Target, avian gastrokine-2: MKAFAAILILLGVFWTQTSALESYLLPAPNNEYVTGSMTIDNKKNYADVHVRSGLYSSDTIFDYQHGYIATRLFSRNACFIMKIDEASIPELQEIGRQAFERQTMKKIYSPRVMWVQFQSGNAMFGSIREWLRYGRPIEQLCKGLPLYKLTKSEPLTNSNSCASAGIPSILGINICERLRENY

Starting minibinder, 70 residues: GPRLVPRLSESDDDGASVEVVAELELDDPDRYTIHWAYRVRPGADDDDVAEAFARVFRRAEELIERARRQ

The two are predicted to dock like this:
């Protein structure tokens, strides 16, 4: 078995990485790797997802204890928050299971992509009362930044006003800006 | 934690079309972190990417379940 190269790389001394998911992650410039992490805490019932690709970087907290999802987009230096809808968002323990089911079915489905929108100009800054409602993890992520509330939207085609976040291969979140002008 | 998820390189031919490497940091069965890095070579499609990540997440889940049972 030619595991020689795989063994050397798997020991983590010199990592090779993949980039540019075409469905919900922005491509890395110059054919660089996209890196990230996902922390799952079942006792506190949350997930913390970090994606790093330069200006396309994002941090997302799924706080099932408080019932909110918040995303910080580096390109906008702002936070975007929504309530967890149990019909649209898998439970914390199902995140890994969805990836397993796709593999065993031999059929690879497009990652689930949720389309959400915010209105430009409607930013606010969180108050003490809002941080108590959203919880400490989201407060630490978003405090001091403009805060936009998200609502569900229809998919937008070829729009430069959308940014991708979420969990690779499991749940994409496309956050799209809606301009209020002009009909 | 001290556990590592093996790196995976997959391709439709001899070269990998999607490269995903990952490490599992397991504090305890109820708190863990998966670190990953990926690169998509020309010619790969969305299914190739999804499959590569599915293998990483499945491997991580297997290790976590083993830790729960000891």
């Amino acid at each position: 078995m030619k595991a020689f190269a795989a063994i050397l790389i798997l020991l983590g001394v010199f990592w090779t990485q993949t980039s540019a998911l075409e469905s919900y992650l922005l491509p890395a410039p110059n054919n660089e790797y996209v890196t990230g992490s996902m922390t799952i805490d079942n006792k506190k019932n949350y997930a913390d997802v970090h994606v790093r690709s330069g200006l396309y970087s994002s941090d997302t907290i799924f706080d099932y204890q408080h019932g909110y999802i918040a995303t910080r987009l580096f390109s906008r230096n702002a936070c975007f928050i929504m309530k967890i809808d149990e019909a649209s968002i898998p439970e914390l323990q199902e995140i890994g299971r969805q990836a397993f089911e796709r593999q065993t079915m031999k059929k690879i489905y497009s990652p689930r992509v949720m389309w959400v929108q915010f209105q430009s100009g409607n930013a606010m800054f969180g108050s003490i009362r809002e941080w108590l409602r959203y919880g400490r993890p989201i407060e630490q992520l978003c405090k001091g930044l403009p805060l936009y509330k998200l609502t569900k939207s229809e998919p937008l085609t070829n729009s430069n006003s959308c940014a991708s976040a979420g969990i690779p291969s499991i749940l994409g979140i496309n956050i799209c800006e809606r301009l209020r002008e002009n009909y | 934690g001290p556990r590592l998820v093996p790196r995976l390189s997959e391709s439709d031919d001899d070269g990998a079309s999607v490269e995903v490497v990952a490490e599992l940091e397991l504090d305890d069965p109820d708190r863990y972190t998966i670190h990953w890095a990926y690169r998509v070579r020309p010619g790969a499609d969305d299914d190739d990417v999804a499959e590569a990540f599915a293998r990483v997440f499945r491997r991580a889940e297997e290790l976590i379940e083993r830790a729960r049972r000891q």

The site centres on a target strand, V34 to D41, which pairs with the binder's second strand. The binder's helix rests beside it, against target A99 and F100 in a helix and target P168 to I170 in a loop. All structures and outcomes here come from computation, not measurement. Each variant is made from the working design, the best so far, and residues belong to the binder unless marked as the target's.

Strand residue Y32 lies against target I40, and helix residue A54 against target A99. How is the Y32K and A54L variant predicted to fare against the starting design?

Result: It fares worse. The binder takes a different pose, with K32 keeping the backbone hydrogen bond to target I40 but packing against target F100, and L54 only grazing target K106. Lost aromatic packing or crowding by leucine could be responsible. Neither swap is kept.

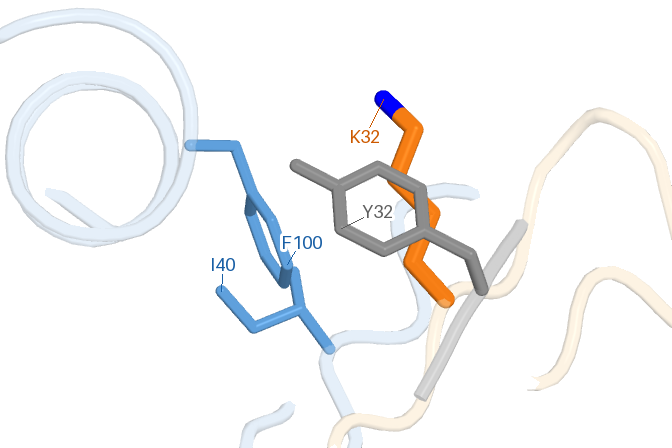
Y32K near target I40 and F100, with the old binder laid onto the new pose; old side chains are gray, new ones orange and target residues blue. Only one of the repeated predictions is pictured each time, with dashes for its possible hydrogen bonds; the text counts only contacts that most of the models share.

In the pairing strand, H35 touches target S37, while A37 brushes target V34 and T35. Should we expect H35F with A37P to leave binding intact or change it?

Result: Predicted binding changes greatly, for the worse, and both swaps are dropped. The binder cannot be placed reliably. Proline lacks a backbone NH and may distort the strand, though its effect is not isolated.

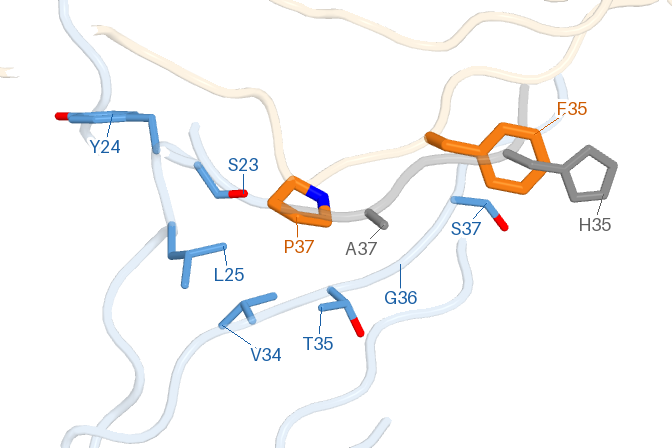
A37P and H35F, with target L25 and V34 to S37.

E19 hydrogen-bonds to target Y33, and W36 covers target G36, S37, M38 and P168. What is the expected outcome of E19R with W36F?

Result: Binding likely improves, and this becomes the working design. R19 still bonds to target Y33. F36 keeps the backbone bond to target G36 and packs against target T35, G36, S37 and I167. The smaller ring may fit better between strand and loop, but either swap could supply the gain.

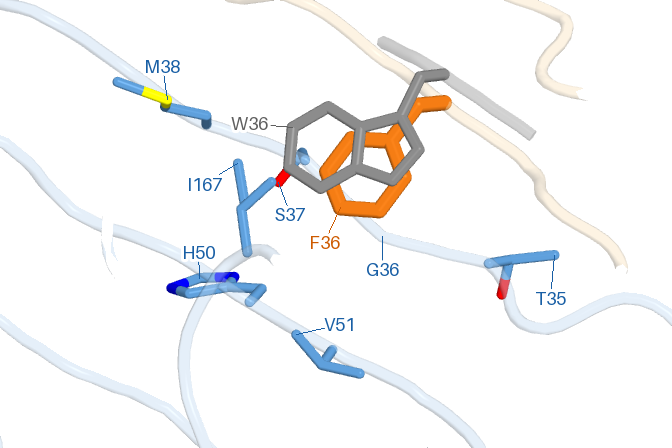
W36F, with target T35 to M38 and I167.

On the helix, A54 now only skims target A99, and E61 rests on target G96. Does a version with A54V and E61F have better predicted binding than the working design?

Result: Yes, and both swaps carry forward. V54 meets target A99 and Q103, while F61 reaches target M38, I95 and G96. This largely nonpolar patch plausibly suits an aromatic ring better than a carboxylate, although valine may contribute too.

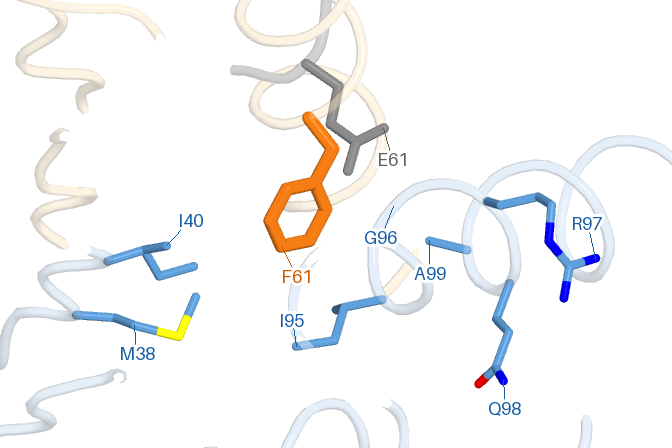
E61F, with target M38, I40, I95 and G96.

A37 contacts target Y33 and T35, and its strand neighbour Y38 contacts target V34 and P168. Is the A37V and Y38K variant predicted to bind less well than the working design?

Result: Yes, less well, so it is set aside. V37 keeps alanine's partners. K38 retains the backbone bond and packing with target V34 but loses target P168, suggesting that lysine bridges strand and loop less effectively than a ring.

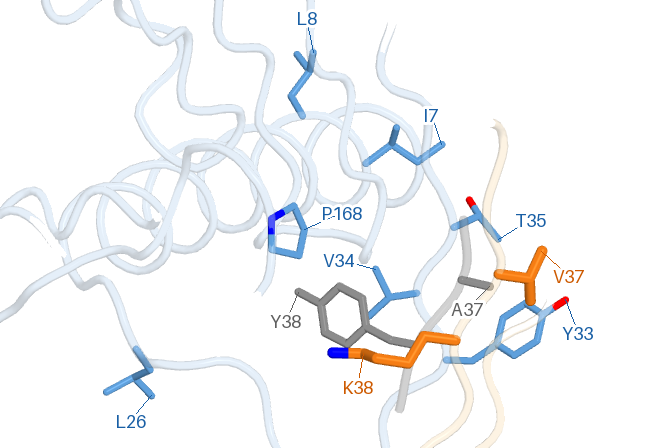
Y38K and A37V, with target Y33, V34, T35 and P168.

Loop residue A44 grazes target E22, and helix residue F53 sits against target I167 and P168. Were the binder to carry A44K and F53Y, how would it fare?

Result: Likely worse, and the working design stands. K44 finds no lasting partner. Y53 hydrogen-bonds to the backbone of target P168 and packs along target P168 to I170, but both it and F36 lose target I167. The new bond may not repay the lost nonpolar contact.

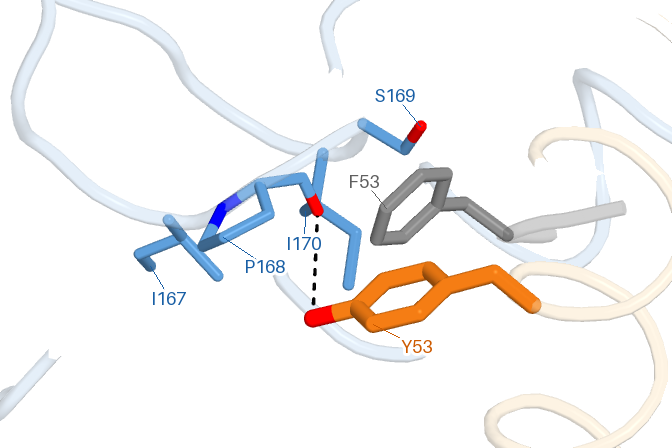
F53Y, with target I167 to I170.

I34 and F36 make backbone bonds to target M38 and G36 respectively, and F36 also touches target S37 and I167. How does I34V with F36D compare with the working design in the prediction?

Result: It fares far worse, has no dependable pose and is dropped. A likely cause is the charge placed where a ring met nonpolar surface, though shortening I34 may also matter.

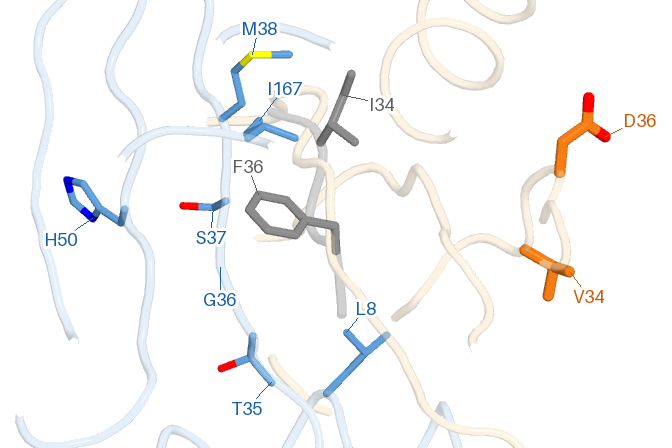
F36D and I34V laid onto the earlier design's pose, with target G36, S37, M38 and I167.

E23, in the first strand, has no steady target partner, I34 pairs with target M38, and loop residue R41 brushes target N31. Should we expect E23D, I34A and R41A to preserve binding or alter it?

Result: Predicted binding is much worse, and none is kept. A34 retains its backbone bond, D23 and A41 make no lasting contact, and F36 shifts from target I167 toward target P168. These contacts hardly explain so large a drop; isoleucine may support the binder's own strand.

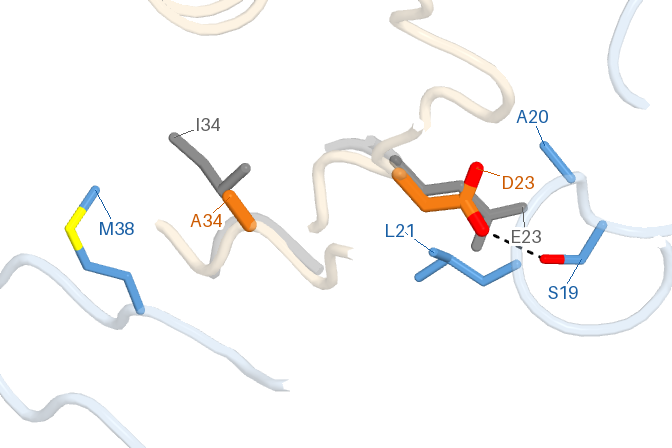
I34A and E23D, with the old binder laid onto the new pose, showing target S19 to L21 and M38.

R19 bonds to and leans on target Y33, while F61 touches target M38, I95 and G96. What binding outcome is expected from R19Q with F61I?

Result: Binding is likely impaired, so R19 and F61 stay. Q19 preserves the hydrogen bond, but I61 touches only target G96. Isoleucine seems too short to span the patch that the ring covers.

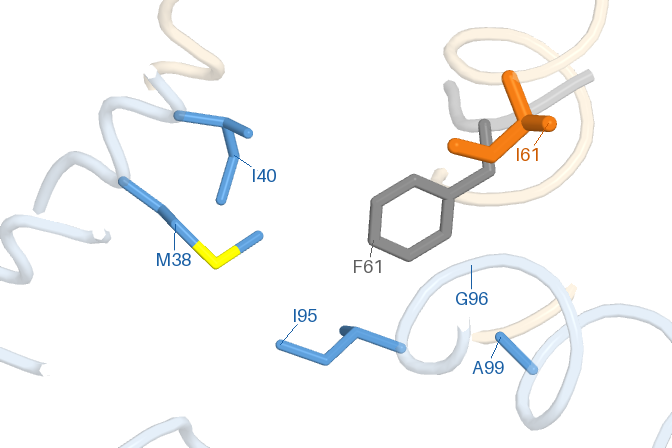
F61I, with target M38, I95 and G96.

Along the helix, D46 touches target P111 and lies near the like-charged target E22, R58 contacts target F100 and Q103, and I64 has no steady target partner. Do D46E, R58A and I64V improve predicted binding?

Result: Yes, and all three join the working design. A58 settles against target A99, while E46 and V64 make no lasting contact. Less charge repulsion or a closer helix fit could explain the gain. It comes even though R19 loses its hydrogen bond to target Y33.

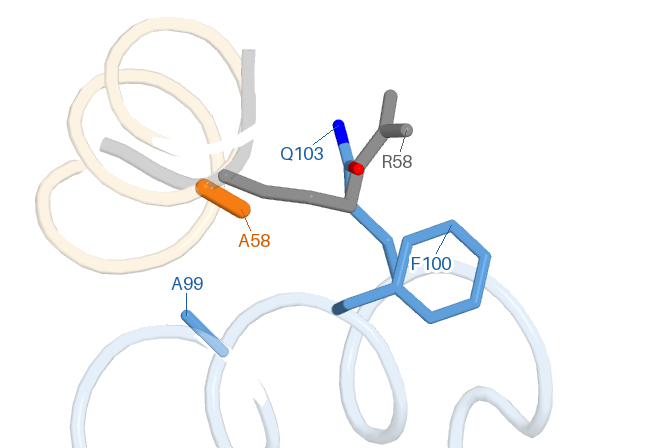
R58A, with target A99, F100 and Q103.

Loop residues L8 and S17 have no regular target contact, and V54 touches target A99 and R102. Is a variant with L8P, S17H and V54A expected to bind worse than the working design?

Result: No, they are comparable, and the working design stays. P8 just reaches target Y33, H17 finds no partner, and A54 contacts target A99, R102 and Q103. Alanine appears sufficient here, hinting that E61F mattered more than A54V earlier.

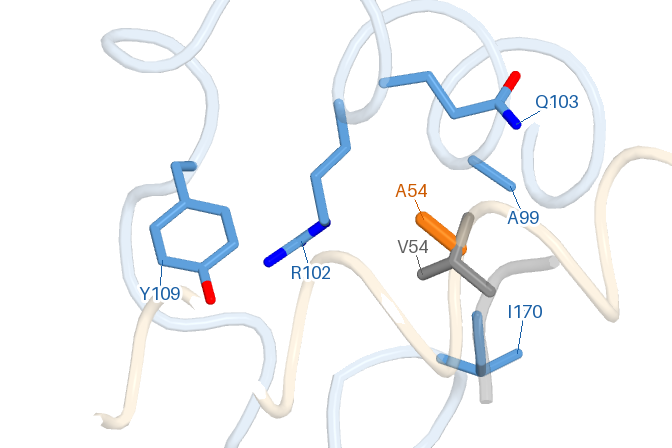
V54A, with target A99, R102 and Q103.

V21, in the first strand, makes no lasting target contact, and A37 rests on target T35. If the binder carried V21E and A37E, how would it fare?

Result: Likely on par, and the swaps are not adopted. E21 stays unengaged, E37 touches target Y33 and T35, and R41 gains a hydrogen bond to target N31. Position 37 seems to tolerate a charge, but the added contacts bring no clear benefit.

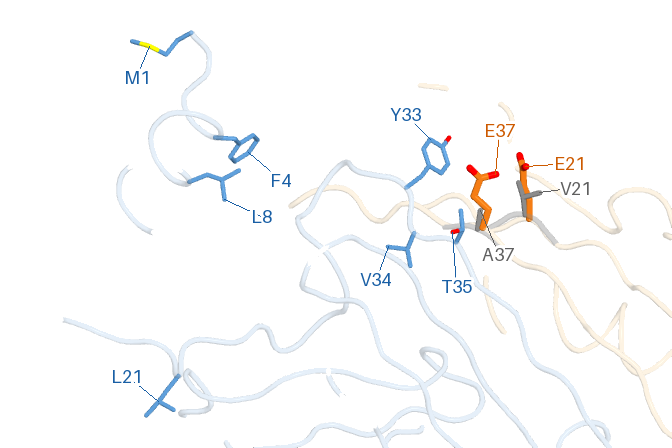
A37E and V21E, with target Y33, V34 and T35.

Loop residues V5 and S9 lack steady target partners, while F53 lies against target I167 and P168. How is the V5Y, S9N and F53Y variant predicted to fare?

Result: It fares worse and is discarded. Y5 and N9 remain unengaged, Y53 keeps only target P168, and Y38 loses that same proline. Both variants carrying F53Y lose contact with target I167, which suggests that the hydroxyl suits this spot poorly.

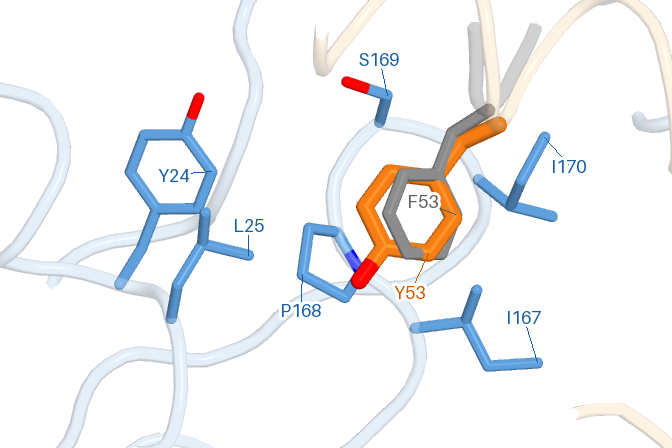
F53Y, with target L25 and I167 to I170.

Neither S11, in a loop, nor V20, in the first strand, steadily touches the target. Should we expect S11V with V20G to leave binding as it is?

Result: No, predicted binding declines, and neither is kept. The new residues also make no lasting contact, yet Y38 loses target P168 and F61 slides from target M38 toward target A99 and I170. Glycine may loosen the binder's sheet and disturb the interface indirectly.

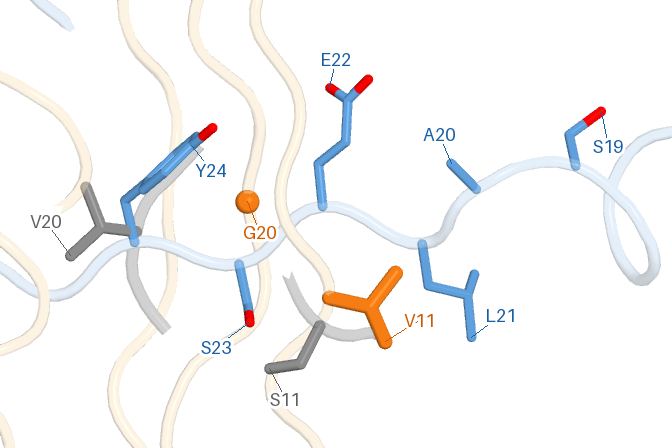
S11V and V20G, with target S19 to Y24.

R19 leans on target Y33, while P2 in a loop and R59 in the helix have no regular target partners. What outcome is expected from P2N, R19W and R59Y?

Result: Binding is likely comparable, and the working design is unchanged. W19 also rests on target Y33, and the other two stay unengaged. That packing apparently does not require a positive charge.

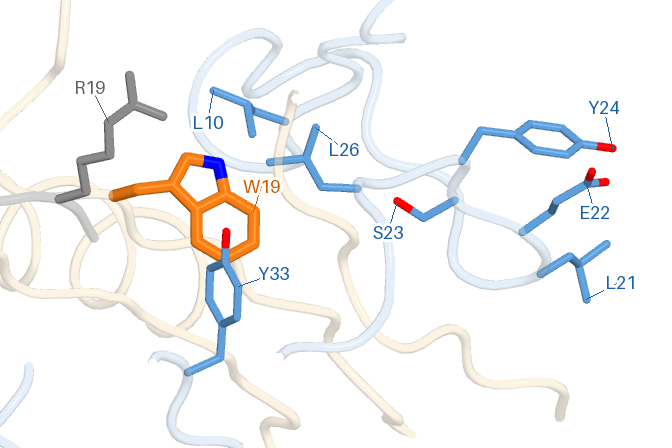
R19W, with target Y24, L26 and Y33.

The best design overall carries E19R, W36F, D46E, A54V, R58A, E61F and I64V. It is predicted to bind far better than the start, with a confidently modelled interface.

Final sequence: GPRLVPRLSESDDDGASVRVVAELELDDPDRYTIHFAYRVRPGADEDDVAEAFVRVFARAFELVERARRQ

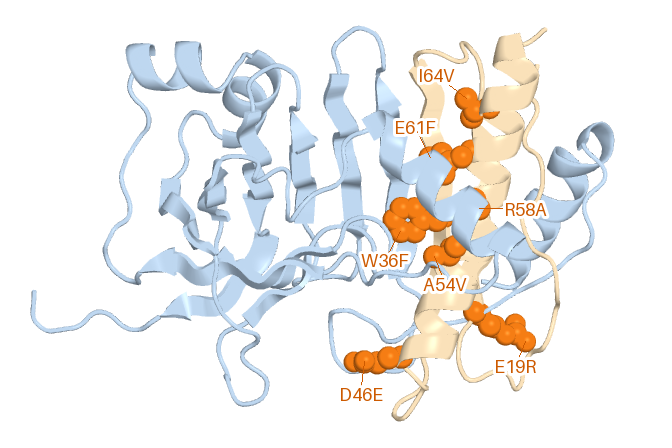
The final complex, with the target pale blue, the binder pale orange and side chains that differ from the start as orange spheres.

For this target, the predictions favor a regular strand, with backbone bonds from binder positions 30, 32, 34, 36 and 38 to target N42, I40, M38, G36 and V34. R31 adds a salt bridge to target D41. Aromatic side chains supply much of the packing: Y32 on target I40, F36 and F53 on target I167, Y38 on target V34 and P168, and F57 and F61 around target M38. Small residues at 54 and 58 suit the approach to target A99, while position 19 is more permissive.

Because the swaps come in groups, individual blame remains an inference. The predictions nonetheless argue against proline in the pairing strand, glycine at 20, charges at 32, 36 or 38, a shorter side chain at 34 or 61, and a hydroxyl on the ring at 53.